# A nanobody against a sugar N-acetyltransferase

The target was UDP-4-amino-4,6-dideoxy-N-acetyl-beta-L-altrosamine N-acetyltransferase, an enzyme that acetylates a nucleotide sugar.

Target sequence: MSTHLCDFTTLNESQKEMILTWRNHENVKTFMYNAQIISQEEHLRFIESLKTSHDKRYFLVYHEEEAIGVIDFTHITPQRATIGLYANPTLSRKGLGKELMCAIISYGFETLHVKKLRAELFAFNTKAKALYEAFGFYETIRKTLNKHEIICMELAYENRPL

The site spanned a helical patch (including K98, C102 and E133 to F135), a neighboring strand (including Y138, E139 and R142) and the C-terminal tail (Y157 to L162). The binder was a 121-residue nanobody, numbered sequentially rather than by an antibody scheme.

Starting binder: QVQLQESGGGLVQAGGSLRLSCAASGRTSDILNMGWFRQAPGTEREFVAAILVSIGSTYYADSVKGRFTISIDKAKNTVYLQMNSLKPEDTAVYYCAALVRRSRRGVKRYWGQGTQVTVSS

In silico complex, binder last:
Amino acid sequence: MSTHLCDFTTLNESQKEMILTWRNHENVKTFMYNAQIISQEEHLRFIESLKTSHDKRYFLVYHEEEAIGVIDFTHITPQRATIGLYANPTLSRKGLGKELMCAIISYGFETLHVKKLRAELFAFNTKAKALYEAFGFYETIRKTLNKHEIICMELAYENRPL
Amino acid sequence: QVQLQESGGGLVQAGGSLRLSCAASGRTSDILNMGWFRQAPGTEREFVAAILVSIGSTYYADSVKGRFTISIDKAKNTVYLQMNSLKPEDTAVYYCAALVRRSRRGVKRYWGQGTQVTVSS
């Protein structure tokens, strides 16, 4: 076994601090809807809120002993979930996004048993768009949020690559 | 439309090898990924191996890592599964799968008819 998921509701303090550092890193936050620095208080409050959430699940992802990034599922229903991910910005090795996407697809279809995964990304995030397309996501619509174009994409269970 | 034709299945002793082929024909210009799933009686169809053509990455189920190798001949639109060190639990019908981009906002999944692999103990 090489990859495992650590639920945000079980994180220790060191892990919470590490994730906050990643989330506030320039290479991560500029691709988020909220691109502002997240305070420690906001971060801890968010994590605490996940303990009572029925439609959100967030995971710290390890490959062997290395923390490689975060994956998340939001707006979870029996039929679908919206996904998000970001790689540990302090790692220079290639393929982190691919590893995170594999974890998303496996958890979403095999554990959540949804029939559809949905993603939203800024149109300028061409790297993420290419990654999603390689795994079989296709564009559904585009919308505008705060002067930014957003691409909505989906992957149906019957089209899963793995 | 795309048609997938599997071949190479059969009966083999435990520890043996087989090589499966899957040739894609028809409108194959935008295949995004190809791979193999398998299904034993009384079980759900499960993932075996995939190749994501656009990014060149290969993926394997944990149960077959180190024993199976997926490869592709892009010129022939043919994917291969080299199966070594076969075990009785690898016995299943193996299905080729392809995902093809039809448009910016459309993809289509295609399946082969399946080929039986039987591994005797």

Each step mutated the best design so far, called the parent sequence, and was compared with it. All structures and binding changes were computed, and none was confirmed by measurement.

## CDR2 and the helical patch

Step 1 was S57D+Y59W. In the binder's CDR2, S57 had hydrogen-bonded to target K98, while Y59 lay against target C102 and F135. According to the structural model, the pair greatly decreased binding. No reliable complex emerged, so there were no new contacts to interpret. Aspartate might have paired with lysine, but either its charge or the bulkier indole may have been hard to accommodate.

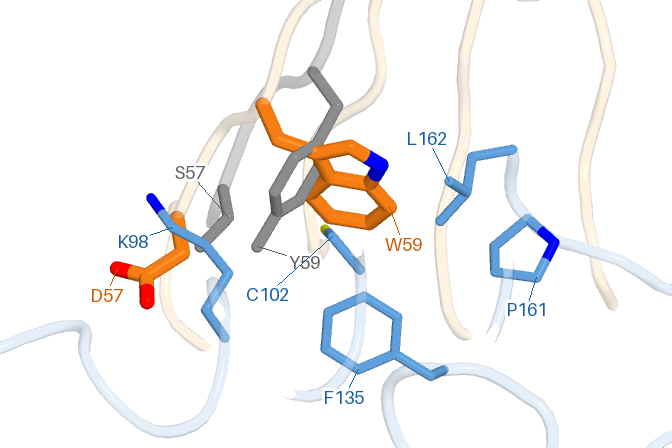
Binder Y59W and S57D near target K98, C102 and F135, with old side chains gray, new ones orange and target residues blue. These views use one predicted model apiece and draw its polar contacts as dashes; the text follows the consensus of the predictions, so the two can differ.

Step 2, Y59F+R109A, removed the hydroxyl from that tyrosine and shortened CDR3's R109, which had hydrogen-bonded to the target backbone at N159 and R160. The predicted effect was strongly unfavorable, and the binder's placement became uncertain. Alanine has no side-chain donors to offer the tail, a plausible cost, though the missing hydroxyl could also have mattered.

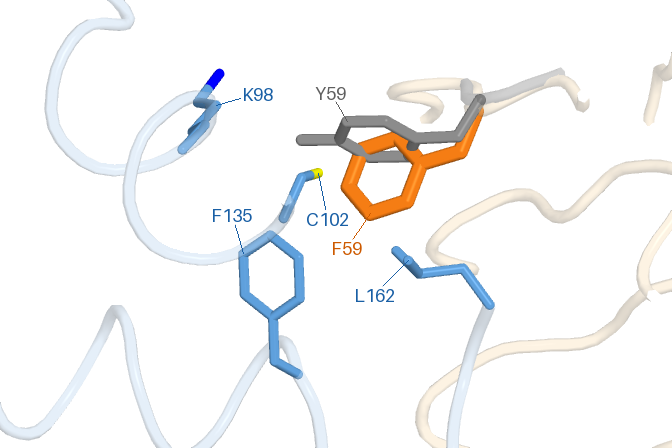
Y59F, overlaid on the parent's pose, with target K98, C102, F135 and L162.

Step 3 combined Y59W+R105A. Y59 had covered C102 and F135, and CDR3's R105 had formed a salt bridge with target E139 and touched T140. Predicted binding fell far below the parent's, again without a dependable pose. Tryptophan had now appeared in two poor variants, suggesting a bad fit at 59, but it was never tested alone.

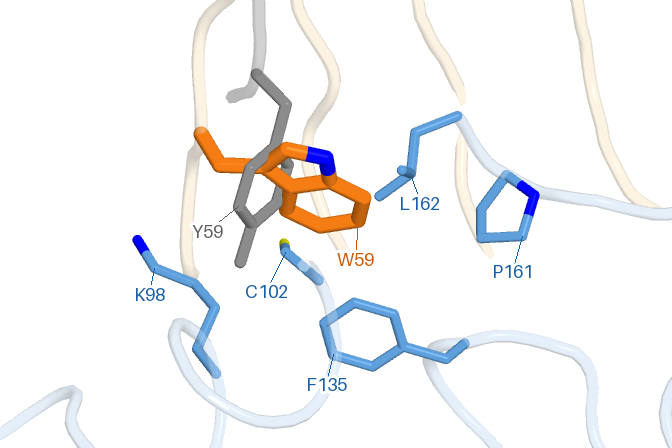
Y59W beside target K98, C102, F135, P161 and L162.

Step 4, N33E+S54A, changed peripheral residues. CDR1's N33 had only grazed target A134 to G136 and P161, and CDR2's S54 had brushed A134. For this pair, computed binding was much lower, with no trustworthy arrangement of the chains. Such light contacts did not explain the loss, although a carboxylate may have been costly beside this largely nonpolar surface.

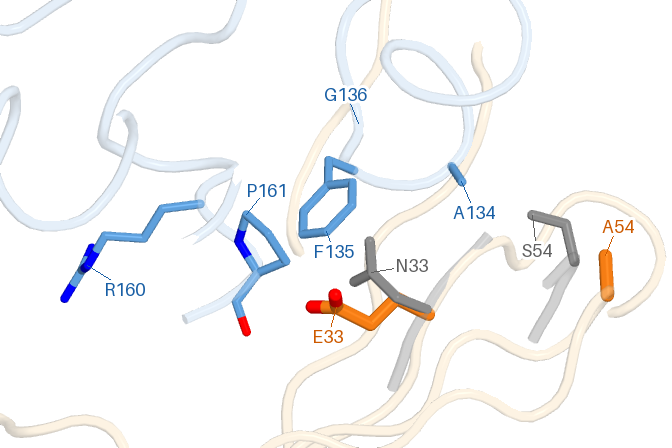
N33E and S54A, overlaid on the parent's pose, near target A134, F135, G136 and P161.

Step 5, L52Y+Y59T, replaced two CDR2 residues that had both rested on target F135. The model suggested that this made a looser binder. Y52 reached F135 and P161, but T59 made no lasting contact and the pose shifted. Binder N33 and F37 gained contacts with target L162, while S57 lost its bond to K98 and L99 left G136 and N159. A ring at 52 apparently could not stand in for one at 59.

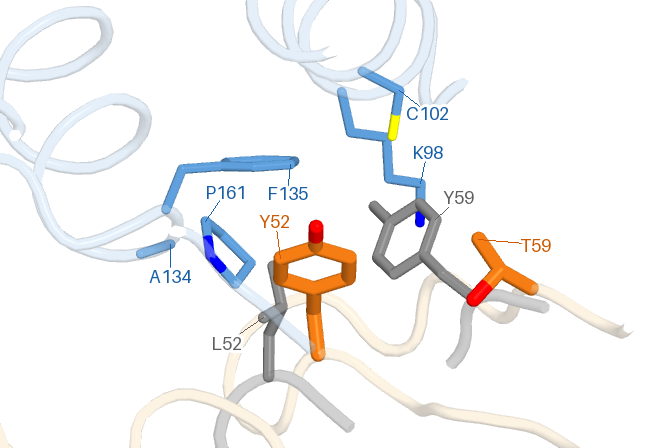
L52Y and Y59T with target K98, C102, A134, F135 and P161.

## CDR3 along the strand and tail

Step 6 applied L52I+R105S to what was still the starting sequence. L52 had leaned on target F135, and R105 had paired with E139. According to the model, binding decreased sharply, and no convincing complex formed. Serine gave up both the charge and most of the side-chain surface at 105, but the cause remained unresolved.

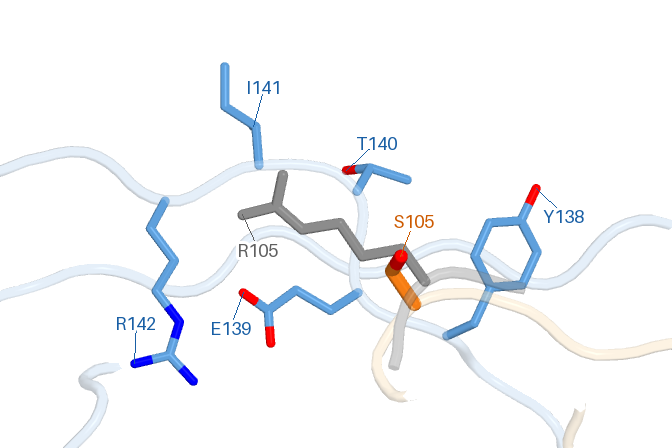
R105S beside the target segment from Y138 to R142.

Step 7 was V53L+G106A. CDR2's V53 had no persistent target contact, and CDR3's G106 only skimmed target Y138. The prediction was favorable, and this variant became the parent sequence. L53 still made no steady contact and A106 still only skimmed Y138, so their contacts did not account for the gain. Replacing glycine restricts a backbone and may have steadied CDR3, or leucine may have supported CDR2 internally.

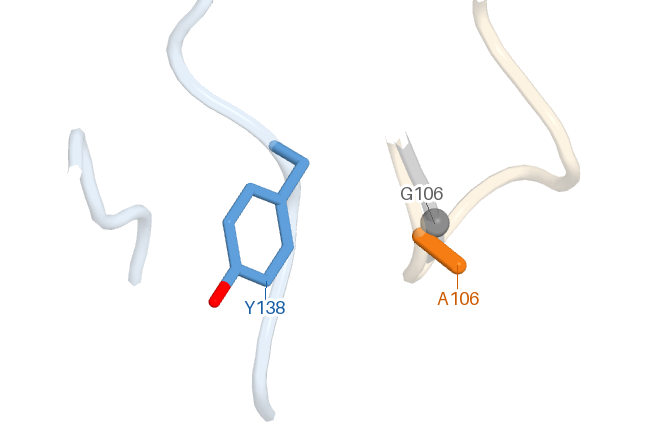
G106A next to target Y138.

Step 8, S57A+R109S, altered the binder side chains that had hydrogen-bonded to target K98 and to the tail backbone. Modelled binding dropped far below that of the new parent, and the pose could not be established. Alanine lacks a hydroxyl and serine lacks arginine's reach, so both sides of the interface may have loosened together.

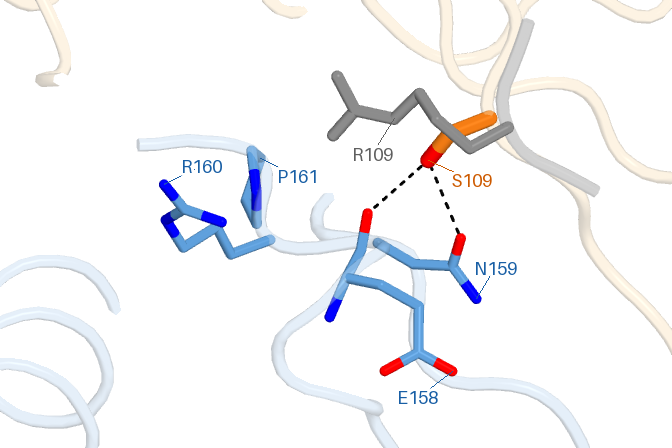
R109S near target E158, N159, R160 and P161.

Step 9, R101Y+R104F, put aromatic rings in place of two CDR3 arginines. R101 had formed a salt bridge with target E133. R104 had formed one with E139, along with a backbone-to-backbone hydrogen bond, though it lay near the like charge of target R142. For this pair, predicted binding was lower. Neither ring kept a stable contact, suggesting that these acidic positions suited long, positive side chains better.

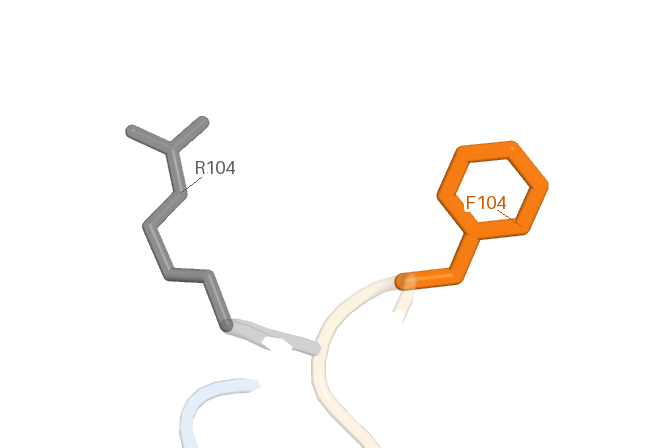
R104F, with the old binder overlaid on the new pose and no target residue close enough to draw.

Step 10 was L52I+R105T+A106S. L52 had contacted target A134 and F135, R105 had salt-bridged E139 and bonded to the T140 backbone, and A106 had lightly touched Y138. The trio was predicted to make a tighter binder and was carried forward. I52 and S106 kept their predecessors' contacts, while T105 simply rested against E139. Binder N33, F37 and Y59 gained packing on target P161, R160 and L162, respectively, although I55 lost A134. Better seating against the tail may have been responsible.

The salt bridge from 105 was therefore dispensable here, and isoleucine at 52 was acceptable. The contrast with step 6 could have reflected threonine versus serine at 105, or the differences at 53 and 106.

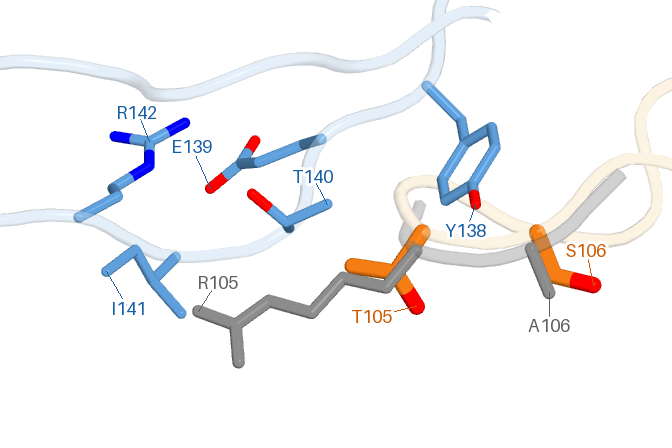
R105T and A106S beside target Y138 to R142.

Step 11, R101L+R109Y, replaced the arginine paired with target E133 and the one now bonding to the backbone of E158, N159 and R160. The structural model indicated a large decrease in binding and gave no credible pose. A guanidinium group can donate hydrogen bonds in several directions, which neither leucine nor tyrosine could reproduce, and this probably contributed.

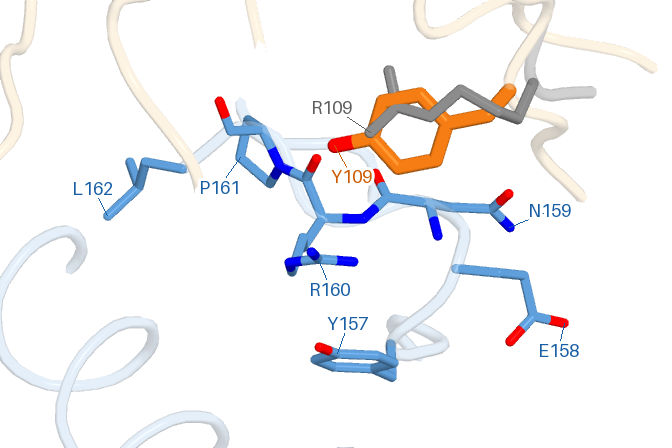
R109Y, overlaid on the parent's pose, along target Y157 to L162.

## Around F135 and P161

Step 12 was N33A+I55F. Binder N33 had sat against target P161, and CDR2's I55 against K98 and F135. The computed effect was favorable, and the variant became the parent sequence. A33 retreated to a glancing contact, while F55 spread across K98, L131, A134 and F135. Binder L99 gained P161 but lost G136, R101 gained bonds to the backbone of E133 and F137, and R109 lost one to the N159 backbone. The broad ring probably covered the nonpolar patch better, though the smaller residue at 33 may also have helped.

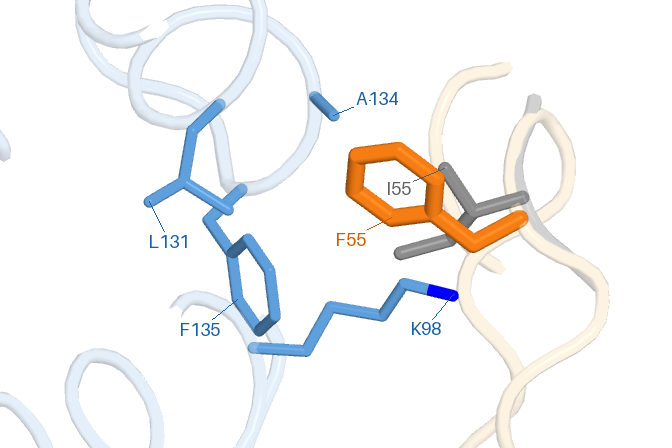
I55F with target K98, L131, A134 and F135.

Step 13, F55Y+V107Y, added a hydroxyl to that ring and enlarged CDR3's V107, which had lain against target Y138 and N159. Predicted binding went steeply down relative to the parent. Y55 touched the same residues as F55, while Y107 contacted G136 and Y138 and bonded to N159 through its own backbone. However, binder L99 lost P161, and R101 lost its packing and backbone bond at E133. Extra bulk at 107 may have displaced CDR3, or the hydroxyl at 55 may have been poorly accommodated.

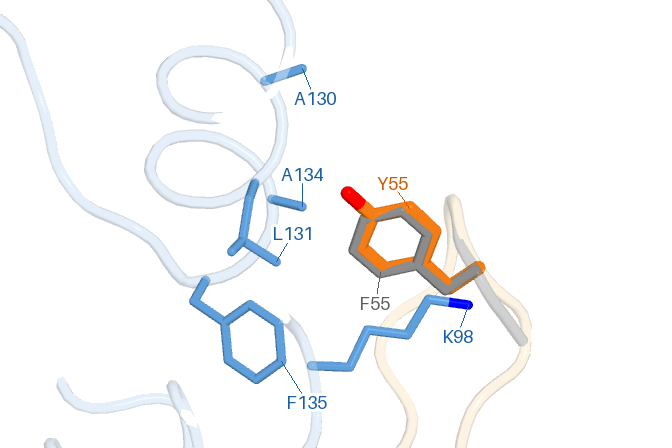
F55Y with target K98, A130, L131, A134 and F135.

Step 14 was I52V+T105K. I52 had touched target A134 and F135, and T105 had touched E139. For this pair, modelled binding was about steady, and the parent was retained. V52 preserved its contacts, while K105 lay against E139 and bonded to the T140 backbone. Restoring a positive charge brought no salt bridge and no evident net benefit.

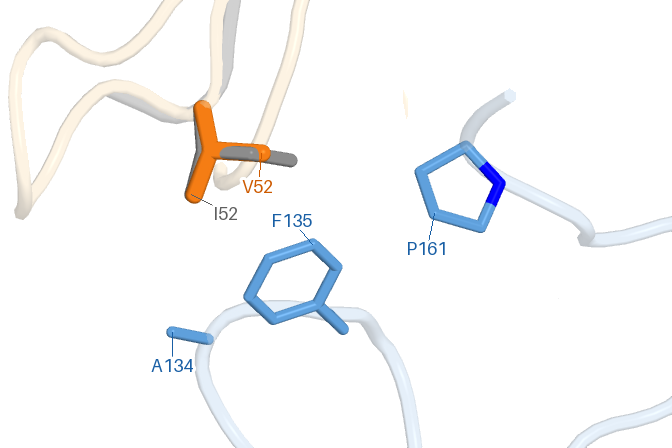
I52V near target A134, F135 and P161.

Step 15 combined L32K+L99F+R109M. CDR1's L32 had brushed target E133, A134 and G136, CDR3's L99 had rested on N159 and P161, and R109 had hydrogen-bonded along the tail. The trio was predicted to make a far looser binder, with no well-defined pose. Methionine kept much of arginine's length without its donors, but crowding at 99 or the new charge at 32 could also have been responsible.

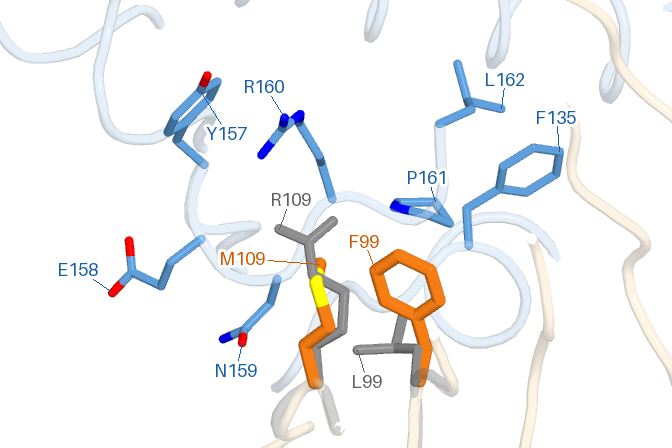
R109M and L99F, overlaid on the parent's pose, near target F135 and Y157 to L162.

## What the target wants

The best design came from step 12 and carried N33A+L52I+V53L+I55F+R105T+G106S. It was predicted to bind far better than the start, with a confidently modelled interface.

Final binder: QVQLQESGGGLVQAGGSLRLSCAASGRTSDILAMGWFRQAPGTEREFVAAIILSFGSTYYADSVKGRFTISIDKAKNTVYLQMNSLKPEDTAVYYCAALVRRSRTSVKRYWGQGTQVTVSS

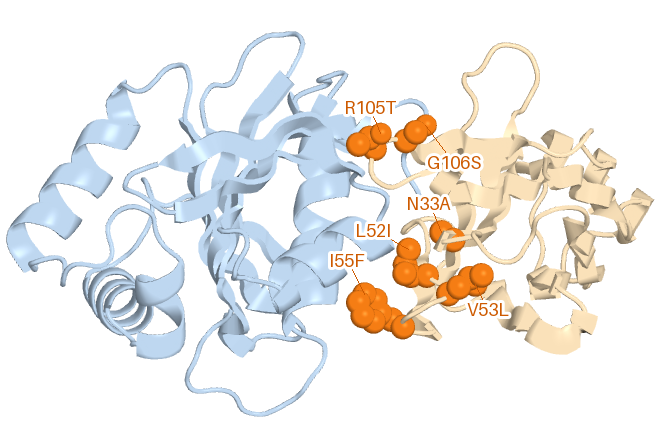
The whole final complex, with the target pale blue, the binder pale orange and side chains that differ from the start as orange spheres.

The predictions favored nonpolar coverage of the helical patch around target F135: a branched aliphatic residue at binder 52, phenylalanine at 55 and tyrosine at 59. Against the tail, they favored keeping framework F37 and F47 on R160 and L162, with modestly sized L99 and V107 beside N159.

They also favored three binder arginines: R101 at target E133 and the nearby backbone, R104 at E139, and R109 along the tail backbone. Position 105 did not need a charge, and the best design had small residues at 33 and 106.

The changes to avoid, on these predictions, were replacing Y59 or those arginines, putting glutamate at 33, and putting aromatic bulk at 99 or 107. Because every step changed several residues, each of these preferences remained an inference about combinations.